# Antibody recognition of the sulfur carrier protein ThiS

A phenylalanine on a strand near the C-terminus marked the site on *Shewanella* ThiS, a sulfur carrier protein. All three heavy-chain loops of an antibody Fv converged on this one aromatic residue.

Target sequence: MIQITINQQLENINTNVVLTELLDNKGISHNSVALVVNQRIIPRSQWHEYVCQPNDNIEFFSAVAGG

Starting Fv: VH: QVQLVQSGAEVKKPGSSVKVSCKASGGTLNRNSVGWVRQAPGQGLEWVGSVIVTLDKINYARKFQGRVTITADKSSNIAYMELTSLRFEDTAVYYCARGQLFSIGADGDDLYFHMDVWGQGTTVTVSS VL: QSALTQPPSASGSPGQSVTISCTGTYNDVENYNPDSWYQQHAGKVPKLMIFEVNKRLSGVPDRFSGSKSGNTASLTVSGLQAEDEADYYCSSLGSLNTGYVFGGGTKLTVL

Co-folded model of the target and the binder:
Amino acid sequence: MIQITINQQLENINTNVVLTELLDNKGISHNSVALVVNQRIIPRSQWHEYVCQPNDNIEFFSAVAGG
Amino acid sequence: QVQLVQSGAEVKKPGSSVKVSCKASGGTLNRNSVGWVRQAPGQGLEWVGSVIVTLDKINYARKFQGRVTITADKSSNIAYMELTSLRFEDTAVYYCARGQLFSIGADGDDLYFHMDVWGQGTTVTVSS
Amino acid sequence: QSALTQPPSASGSPGQSVTISCTGTYNDVENYNPDSWYQQHAGKVPKLMIFEVNKRLSGVPDRFSGSKSGNTASLTVSGLQAEDEADYYCSSLGSLNTGYVFGGGTKLTVL
């Protein structure tokens, strides 16, 4: 278990969880959000390779479907 | 509902500096952008710069780079714009405006905003 | 010069429709792709009217509509009323990686 912050709330998650798995575990559609990790936006194409680290600060922002 | 209240009018001499404050109430500036827009007498709107508060990410219009500094204090819910080396043509009303952040596009590699809440404006007059 | 080009003026009589155009530059579509419309009455602060091309902010009458074709956005004011007399500015979206741009503005006169 490691501790991270998601939208300013502390959470304990398993080690070696990538961002795609984090969203899947929360039931969040990958197209519905953008992810900012430690004040940097992480492109959706990189989520499958970003492993959550202890004390990561993750923020979700709404994604708007193109017109 | 968020409201933005700006500091009062300023009269400055050429070559001096001005620092305008923008305080939010009824909501936080965190997870929002704050933009600064000026309007000289009889002229249109001109973007000066913006800060994305939670990211401490700042963009300046090219015209103002080197003379403007934009900051935000998350704890006090106040954003600031400082303009240095003032000239007569800097005489204008300076607005702050906030925007909520959102993403567009398949890769989600940028965050976007528009300016949905505006402050009342701060008149800055540069005269000798 | 502004990277978003608007006509400097437009006019119409009460009850008519008026369309104001806003065209972005070819070379910087992401930064200069028109998205939003702001209204400013004389002596007042600007007010967001239309965002995301065609969405009205809450409280904006439905006689204001936005559209876009290519790099040109349009604001249409139907059923023109005296209180619609104002300056109208288009803008791009501001973003994390880019700046923000306003058009030069269009003074709408109600005849």
């Amino acid at each position: 278990m490691i501790q991270i912050t998601i939208n300013q709330q502390l959470e304990n998650i398993n080690t070696n969880v990538v961002l795609t798995e984090l969203l899947d575990n929360k039931g969040i559609s990958h197209n519905s959000v953008a992810l900012v990790v430690n004040q940097r936006i992480i492109p959706r194409s990189q989520w499958h390779e970003y492993v959550c680290q202890p004390n990561d600060n993750i923020e979700f922002f709404s994604a708007v479907a193109g017109g | 509902q968020v409201q933005l209240v700006q500091s009062g009018a300023e009269v400055k001499k050429p070559g001096s500096s001005v620092k305008v404050s923008c305080k939010a109430s009824g909501g936080t500036l965190n997870r929002n952008s704050v933009g600064w827009v000026r309007q000289a007498p009889g002229q249109g709107l001109e973007w000066v710069g913006s800060v994305i508060v939670t990211l401490d990410k700042i963009n300046y219009a090219r015209k103002f780079q080197g003379r403007v500094t934009i900051t935000a204090d998350k704890s006090s819910n106040i954003a600031y714009m400082e303009l240095t080396s003032l000239r007569f043509e800097d005489t204008a009303v300076y607005y702050c405006a906030r925007g909520q952040l959102f993403s567009i596009g398949a890769d989600g590699d940028d965050l976007y905003f528009h300016m949905d809440v505006w402050g009342q404006g701060t008149t800055v007059t540069v005269s000798s | 010069q502004s990277a978003l080009t608007q006509p400097p003026s437009a006019s119409g009589s009460p009850g008519q429709s008026v369309t104001i155009s806003c065209t972005g530059t070819y070379n910087d579509v992401e930064n200069y792709n028109p998205d939003s419309w702001y209204q400013q009455h004389a002596g007042k602060v600007p007010k967001l009217m239309i965002f995301e091309v065609n969405k009205r902010l809450s409280g904006v009458p439905d006689r204001f509509s936005g559209s876009k074709s290519g790099n040109t956005a349009s604001l249409t004011v139907s059923g023109l009323q005296a209180e619609d007399e104002a300056d109208y500015y288009c803008s791009s979206l501001g973003s994390l990686n880019t700046g923000y741009v306003f058009g030069g503005g269009t003074k709408l006169t109600v005849l």

Every structure and binding effect described here came from computation, not experiment. Antibody residues are labelled HC (heavy chain) or LC (light chain) and numbered sequentially along each chain. Each round altered the incumbent, the best design so far, and was judged against it.

At the start, HC R31, T54, L101 and L111 surrounded target F61. The long CDR-H3 loop also reached target S62 to V64 and a second stretch from target P43 to S45.

## The flanks of the phenylalanine

Round 1 introduced HC L55->Y in CDR-H2, and computed binding went down. The leucine had rested against target V36 and Q39. The tyrosine variant could not be placed reliably, so crowding by the larger ring was only a possible cause.

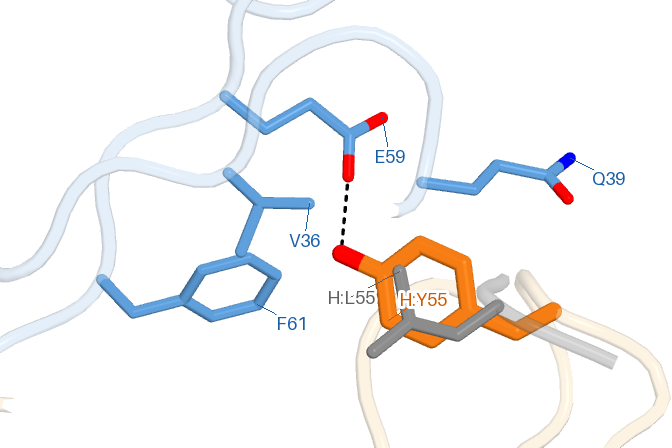
HC L55->Y near target V36, Q39, E59 and F61, with the old side chain gray, the new one orange and target residues blue. In every panel, a dashed line is a polar contact in that particular model; the description keeps to bonds found in a majority of the models.

In round 2, HC D107->M in CDR-H3 was predicted to destabilize the complex. The aspartate had lain against target P43 and hydrogen-bonded to R44 and S45, including their backbones. Aspartate suits the exposed amide groups at the start of a helix, which methionine cannot cap in the same way. That probably mattered, although the variant gave no dependable structure.

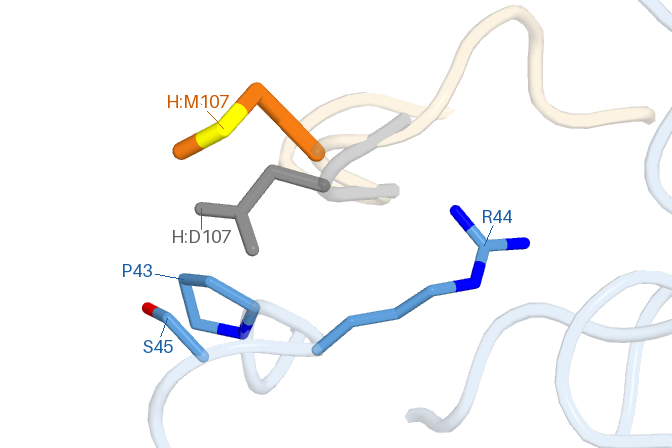
HC D107->M beside target P43, R44 and S45.

With HC F102->S, the round 3 variant was predicted to bind far more weakly. This CDR-H3 ring had covered target V64. No trustworthy pose emerged, but a small polar serine would be expected to leave that hydrophobic side chain exposed.

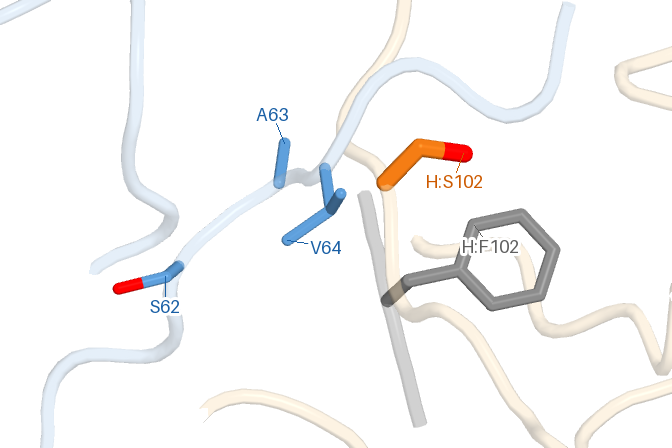
HC F102->S with target S62, A63 and V64.

Round 4 combined HC R31->Y + L101->Y + L111->I and was far inferior by the score. All three original residues had touched target F61. HC R31, in CDR-H1, had also formed a salt bridge with target E59 and a hydrogen bond to the F60 backbone, while HC L111 had met target I41. Lost charge pairing and disturbed packing were both plausible, but the new geometry was uncertain and this round could not apportion blame.

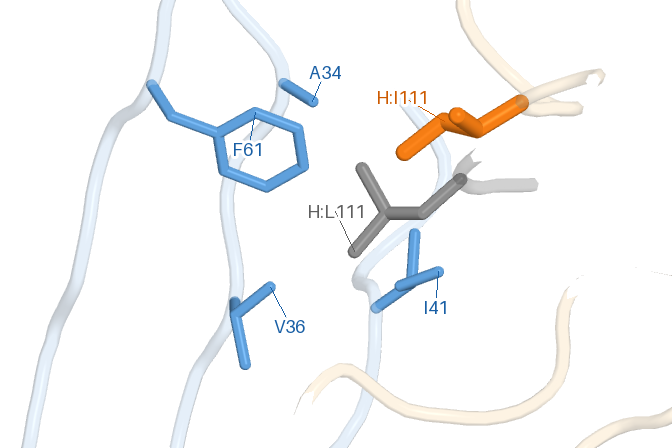
HC L111->I among target A34, V36, I41 and F61.

## The tip of CDR-H3

Round 5 tested HC F102->I + D107->E + D109->N, which lowered computed binding. The original residues had contacted target V64, the P43 to S45 stretch and P43, respectively. Each substitution kept some chemical resemblance while altering shape, reach or charge. Resemblance was apparently not enough, though no reliable model showed which change mattered.

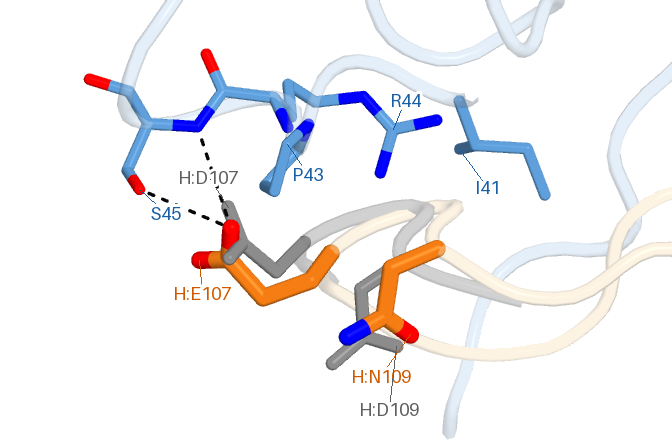
HC D107->E + D109->N near target I41, P43, R44 and S45.

HC S103->I + D107->S + G108->R, in round 6, was inferior by the score. HC S103 had paired its backbone with target S62 and V64 and leaned on A63, while HC G108 had only grazed target A34 and I41 to R44. The substitutions added bulk at both positions and removed the aspartate facing the helix. Any of these could have contributed, and the binding mode was left unresolved.

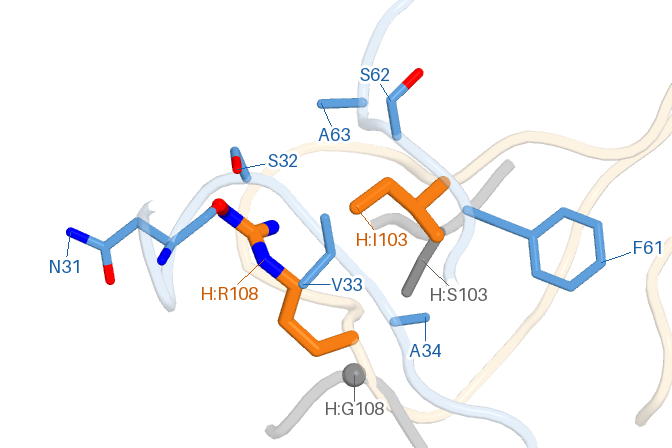
HC S103->I + G108->R with target N31 to A34 and F61 to A63.

Round 7 made the single substitution HC S103->V, and the variant was predicted to bind more weakly. Valine can in principle make the same backbone bonds to target S62 and V64, but it is branched and lacks a hydroxyl. Without a secure pose, a preference for a small polar side chain remained an inference, consistent with the isoleucine variant.

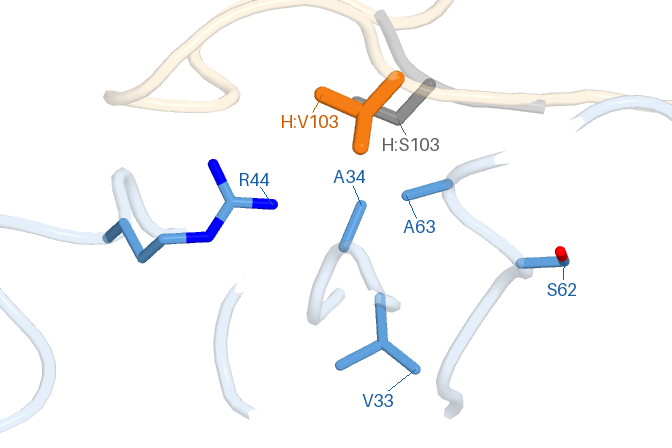
HC S103->V amid target V33, A34, R44, S62 and A63.

In round 8, HC A106->P left computed binding about unchanged. Proline kept the backbone hydrogen bond that alanine had made to target R44, suggesting that the main chain did the work here. The starting design remained the incumbent.

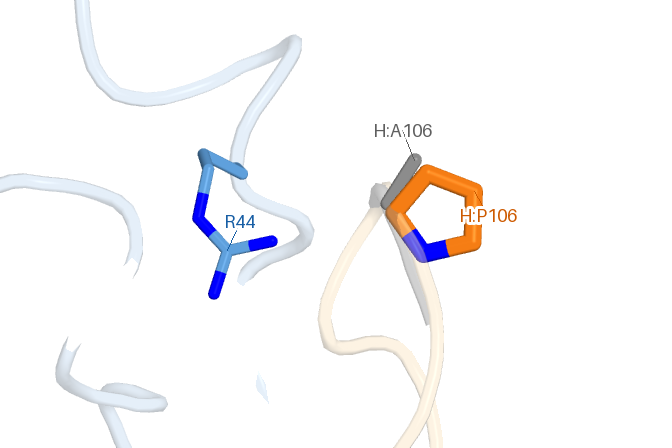
HC A106->P next to target R44.

Round 9 brought HC G105->W, which was predicted to destabilize the complex. The glycine's backbone bond to target R44 gave way to packing against target N31 and R44 and a backbone bond to V64. Nearby, HC A106 and D107 lost backbone bonds to target R44, and HC D107 came away from target P43. The new contacts apparently did not repay that disruption.

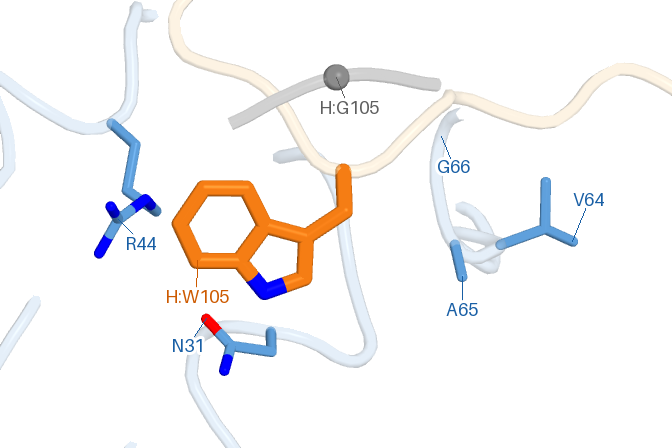
HC G105->W with target N31, R44 and V64 to G66.

Computed binding in round 10, with HC G105->S, went down. Serine bonded to the backbone of target V64 in place of the glycine's bond to R44, and HC D107 again lost its packing on target P43 and its bonds to the R44 backbone. Because a small and a large side chain both unsettled the same neighbour, glycine probably allowed a loop shape that held the aspartate in position.

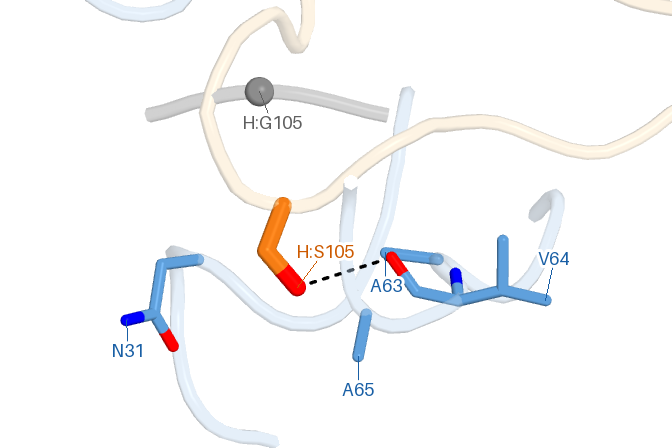
HC G105->S near target N31 and A63 to A65, with the old binder laid onto the new pose.

## Around target F61 and Q8

Round 11 examined HC L101->Y alone, and the variant was predicted to bind far more weakly. Leucine had fitted against target F61, where a longer, rigid ring may have lacked room, although no convincing pose confirmed this. The substitution was enough to produce a large loss like that of round 4, without showing that its two companions there were harmless.

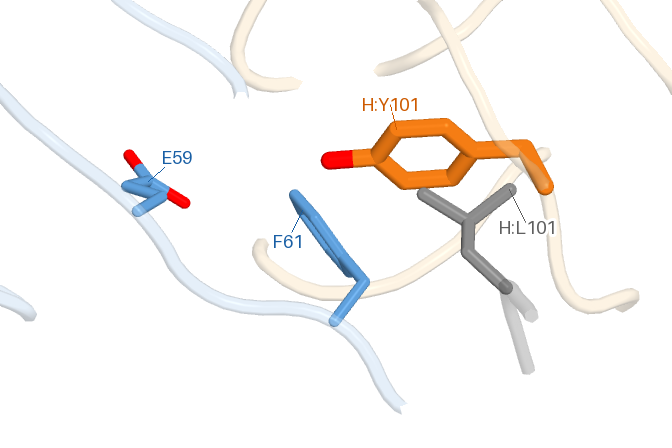
HC L101->Y beside target E59 and F61, with the variant laid onto the earlier design's pose.

In round 12, HC N30->S in CDR-H1 raised computed binding. The asparagine had made no lasting contact, whereas serine hydrogen-bonded to target Q8, perhaps because its shorter side chain put a polar group at a suitable distance. LC L96 lost its packing against target I41, but the variant became the incumbent.

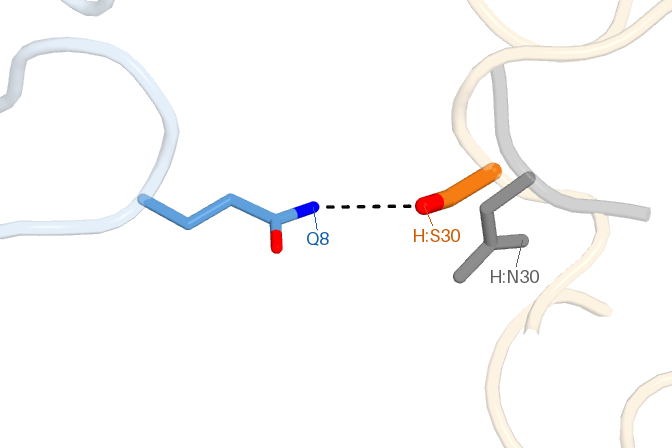
HC N30->S next to target Q8.

Round 13 added HC T54->P in CDR-H2, which was predicted to stabilize the complex. The threonine had hydrogen-bonded to target Q39 and E59 in the starting design, but in the incumbent it only packed against target F61, as did the proline. The contacts therefore did not explain the gain, though proline may have stiffened the loop in a useful shape. It was carried forward with HC S30.

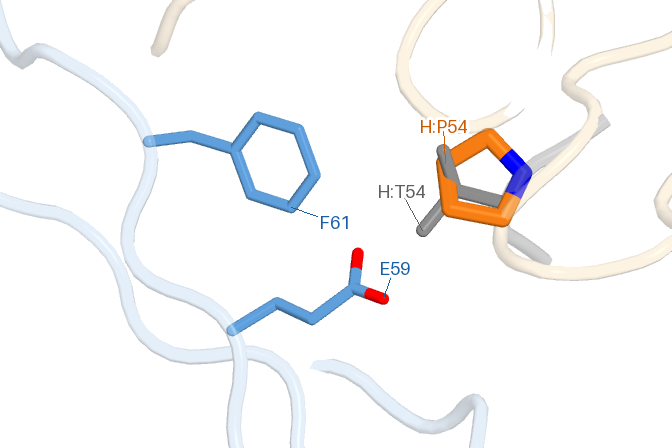
HC T54->P beside target E59 and F61.

## Along target I41 to R44

HC G108->S, in round 14, was about level with the incumbent by the score. Where glycine had only brushed the surface, serine made a backbone bond to target R44. HC A106 traded its bond to target R44 for contacts with target N31, and HC L55 reached target I41, but HC S103 and D107 lost their packing against target A63 and P43. Gains and losses seemed to cancel, and the glycine stayed.

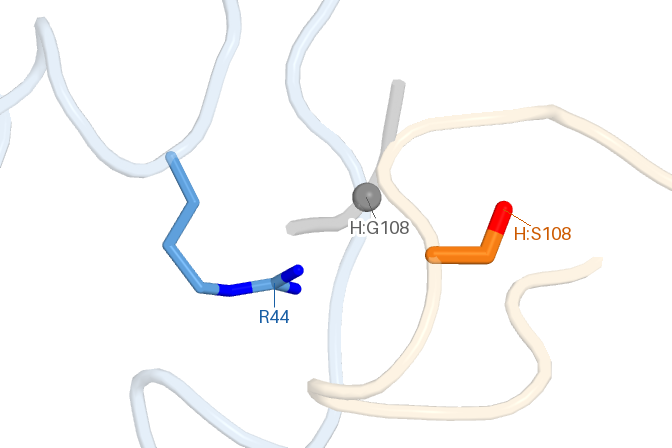
HC G108->S next to target R44.

Round 15 combined LC K55->V + L93->H + L96->I, and the variant was predicted to bind more tightly. LC positions 55, in CDR-L2, and 93, in CDR-L3, made no persistent target contact before or after. Also in CDR-L3, LC I96 packed against target I41, which the incumbent's leucine had scarcely reached. That hydrophobic contact offered a plausible explanation, but no substitution was tested alone. All three were kept.

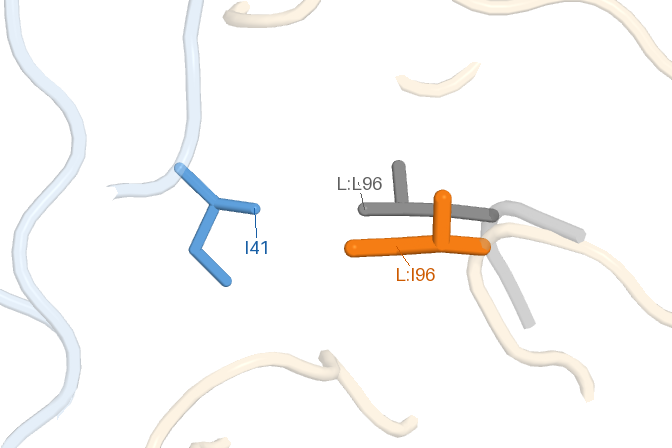
LC L96->I beside target I41.

## The interface as a whole

The best design carried HC N30->S + T54->P and LC K55->V + L93->H + L96->I. It was far superior to the start by the score, and its interface was modelled with confidence.

Final Fv: VH: QVQLVQSGAEVKKPGSSVKVSCKASGGTLSRNSVGWVRQAPGQGLEWVGSVIVPLDKINYARKFQGRVTITADKSSNIAYMELTSLRFEDTAVYYCARGQLFSIGADGDDLYFHMDVWGQGTTVTVSS VL: QSALTQPPSASGSPGQSVTISCTGTYNDVENYNPDSWYQQHAGKVPKLMIFEVNVRLSGVPDRFSGSKSGNTASLTVSGLQAEDEADYYCSSHGSINTGYVFGGGTKLTVL

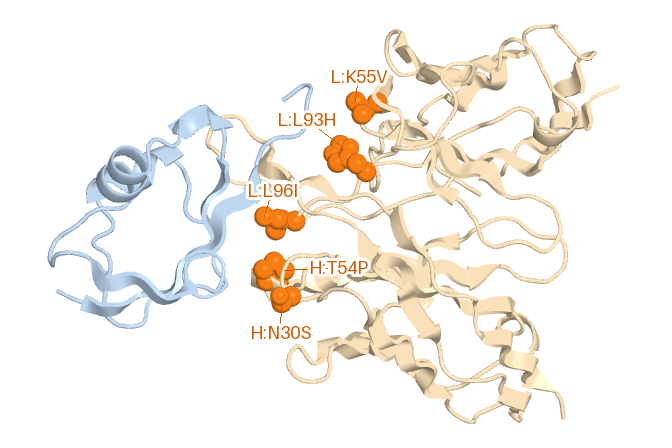
The final complex, with the target pale blue, the binder pale orange and side chains that differ from the start as orange spheres.

The predictions favored surrounding target F61 with aliphatic side chains, namely leucines at HC 101 and 111 and proline at HC 54, alongside an arginine at HC 31 paired with target E59. On the flanks they favored hydrophobic cover, with HC F102 on target A63 and V64, HC L55 on target V36 and, less certainly, LC I96 on target I41. The preferred polar residues were short: HC S30 for target Q8, HC S103 for the backbones of target A34 and S62, and HC D107 for the helix at target R44 and S45.

They disfavored tyrosine at HC 55 or 101, serine at HC 102, valine at HC 103 and methionine at HC 107. They also favored keeping glycine at HC 105, where both replacements made new contacts at the expense of the loop's hold on target P43 and R44.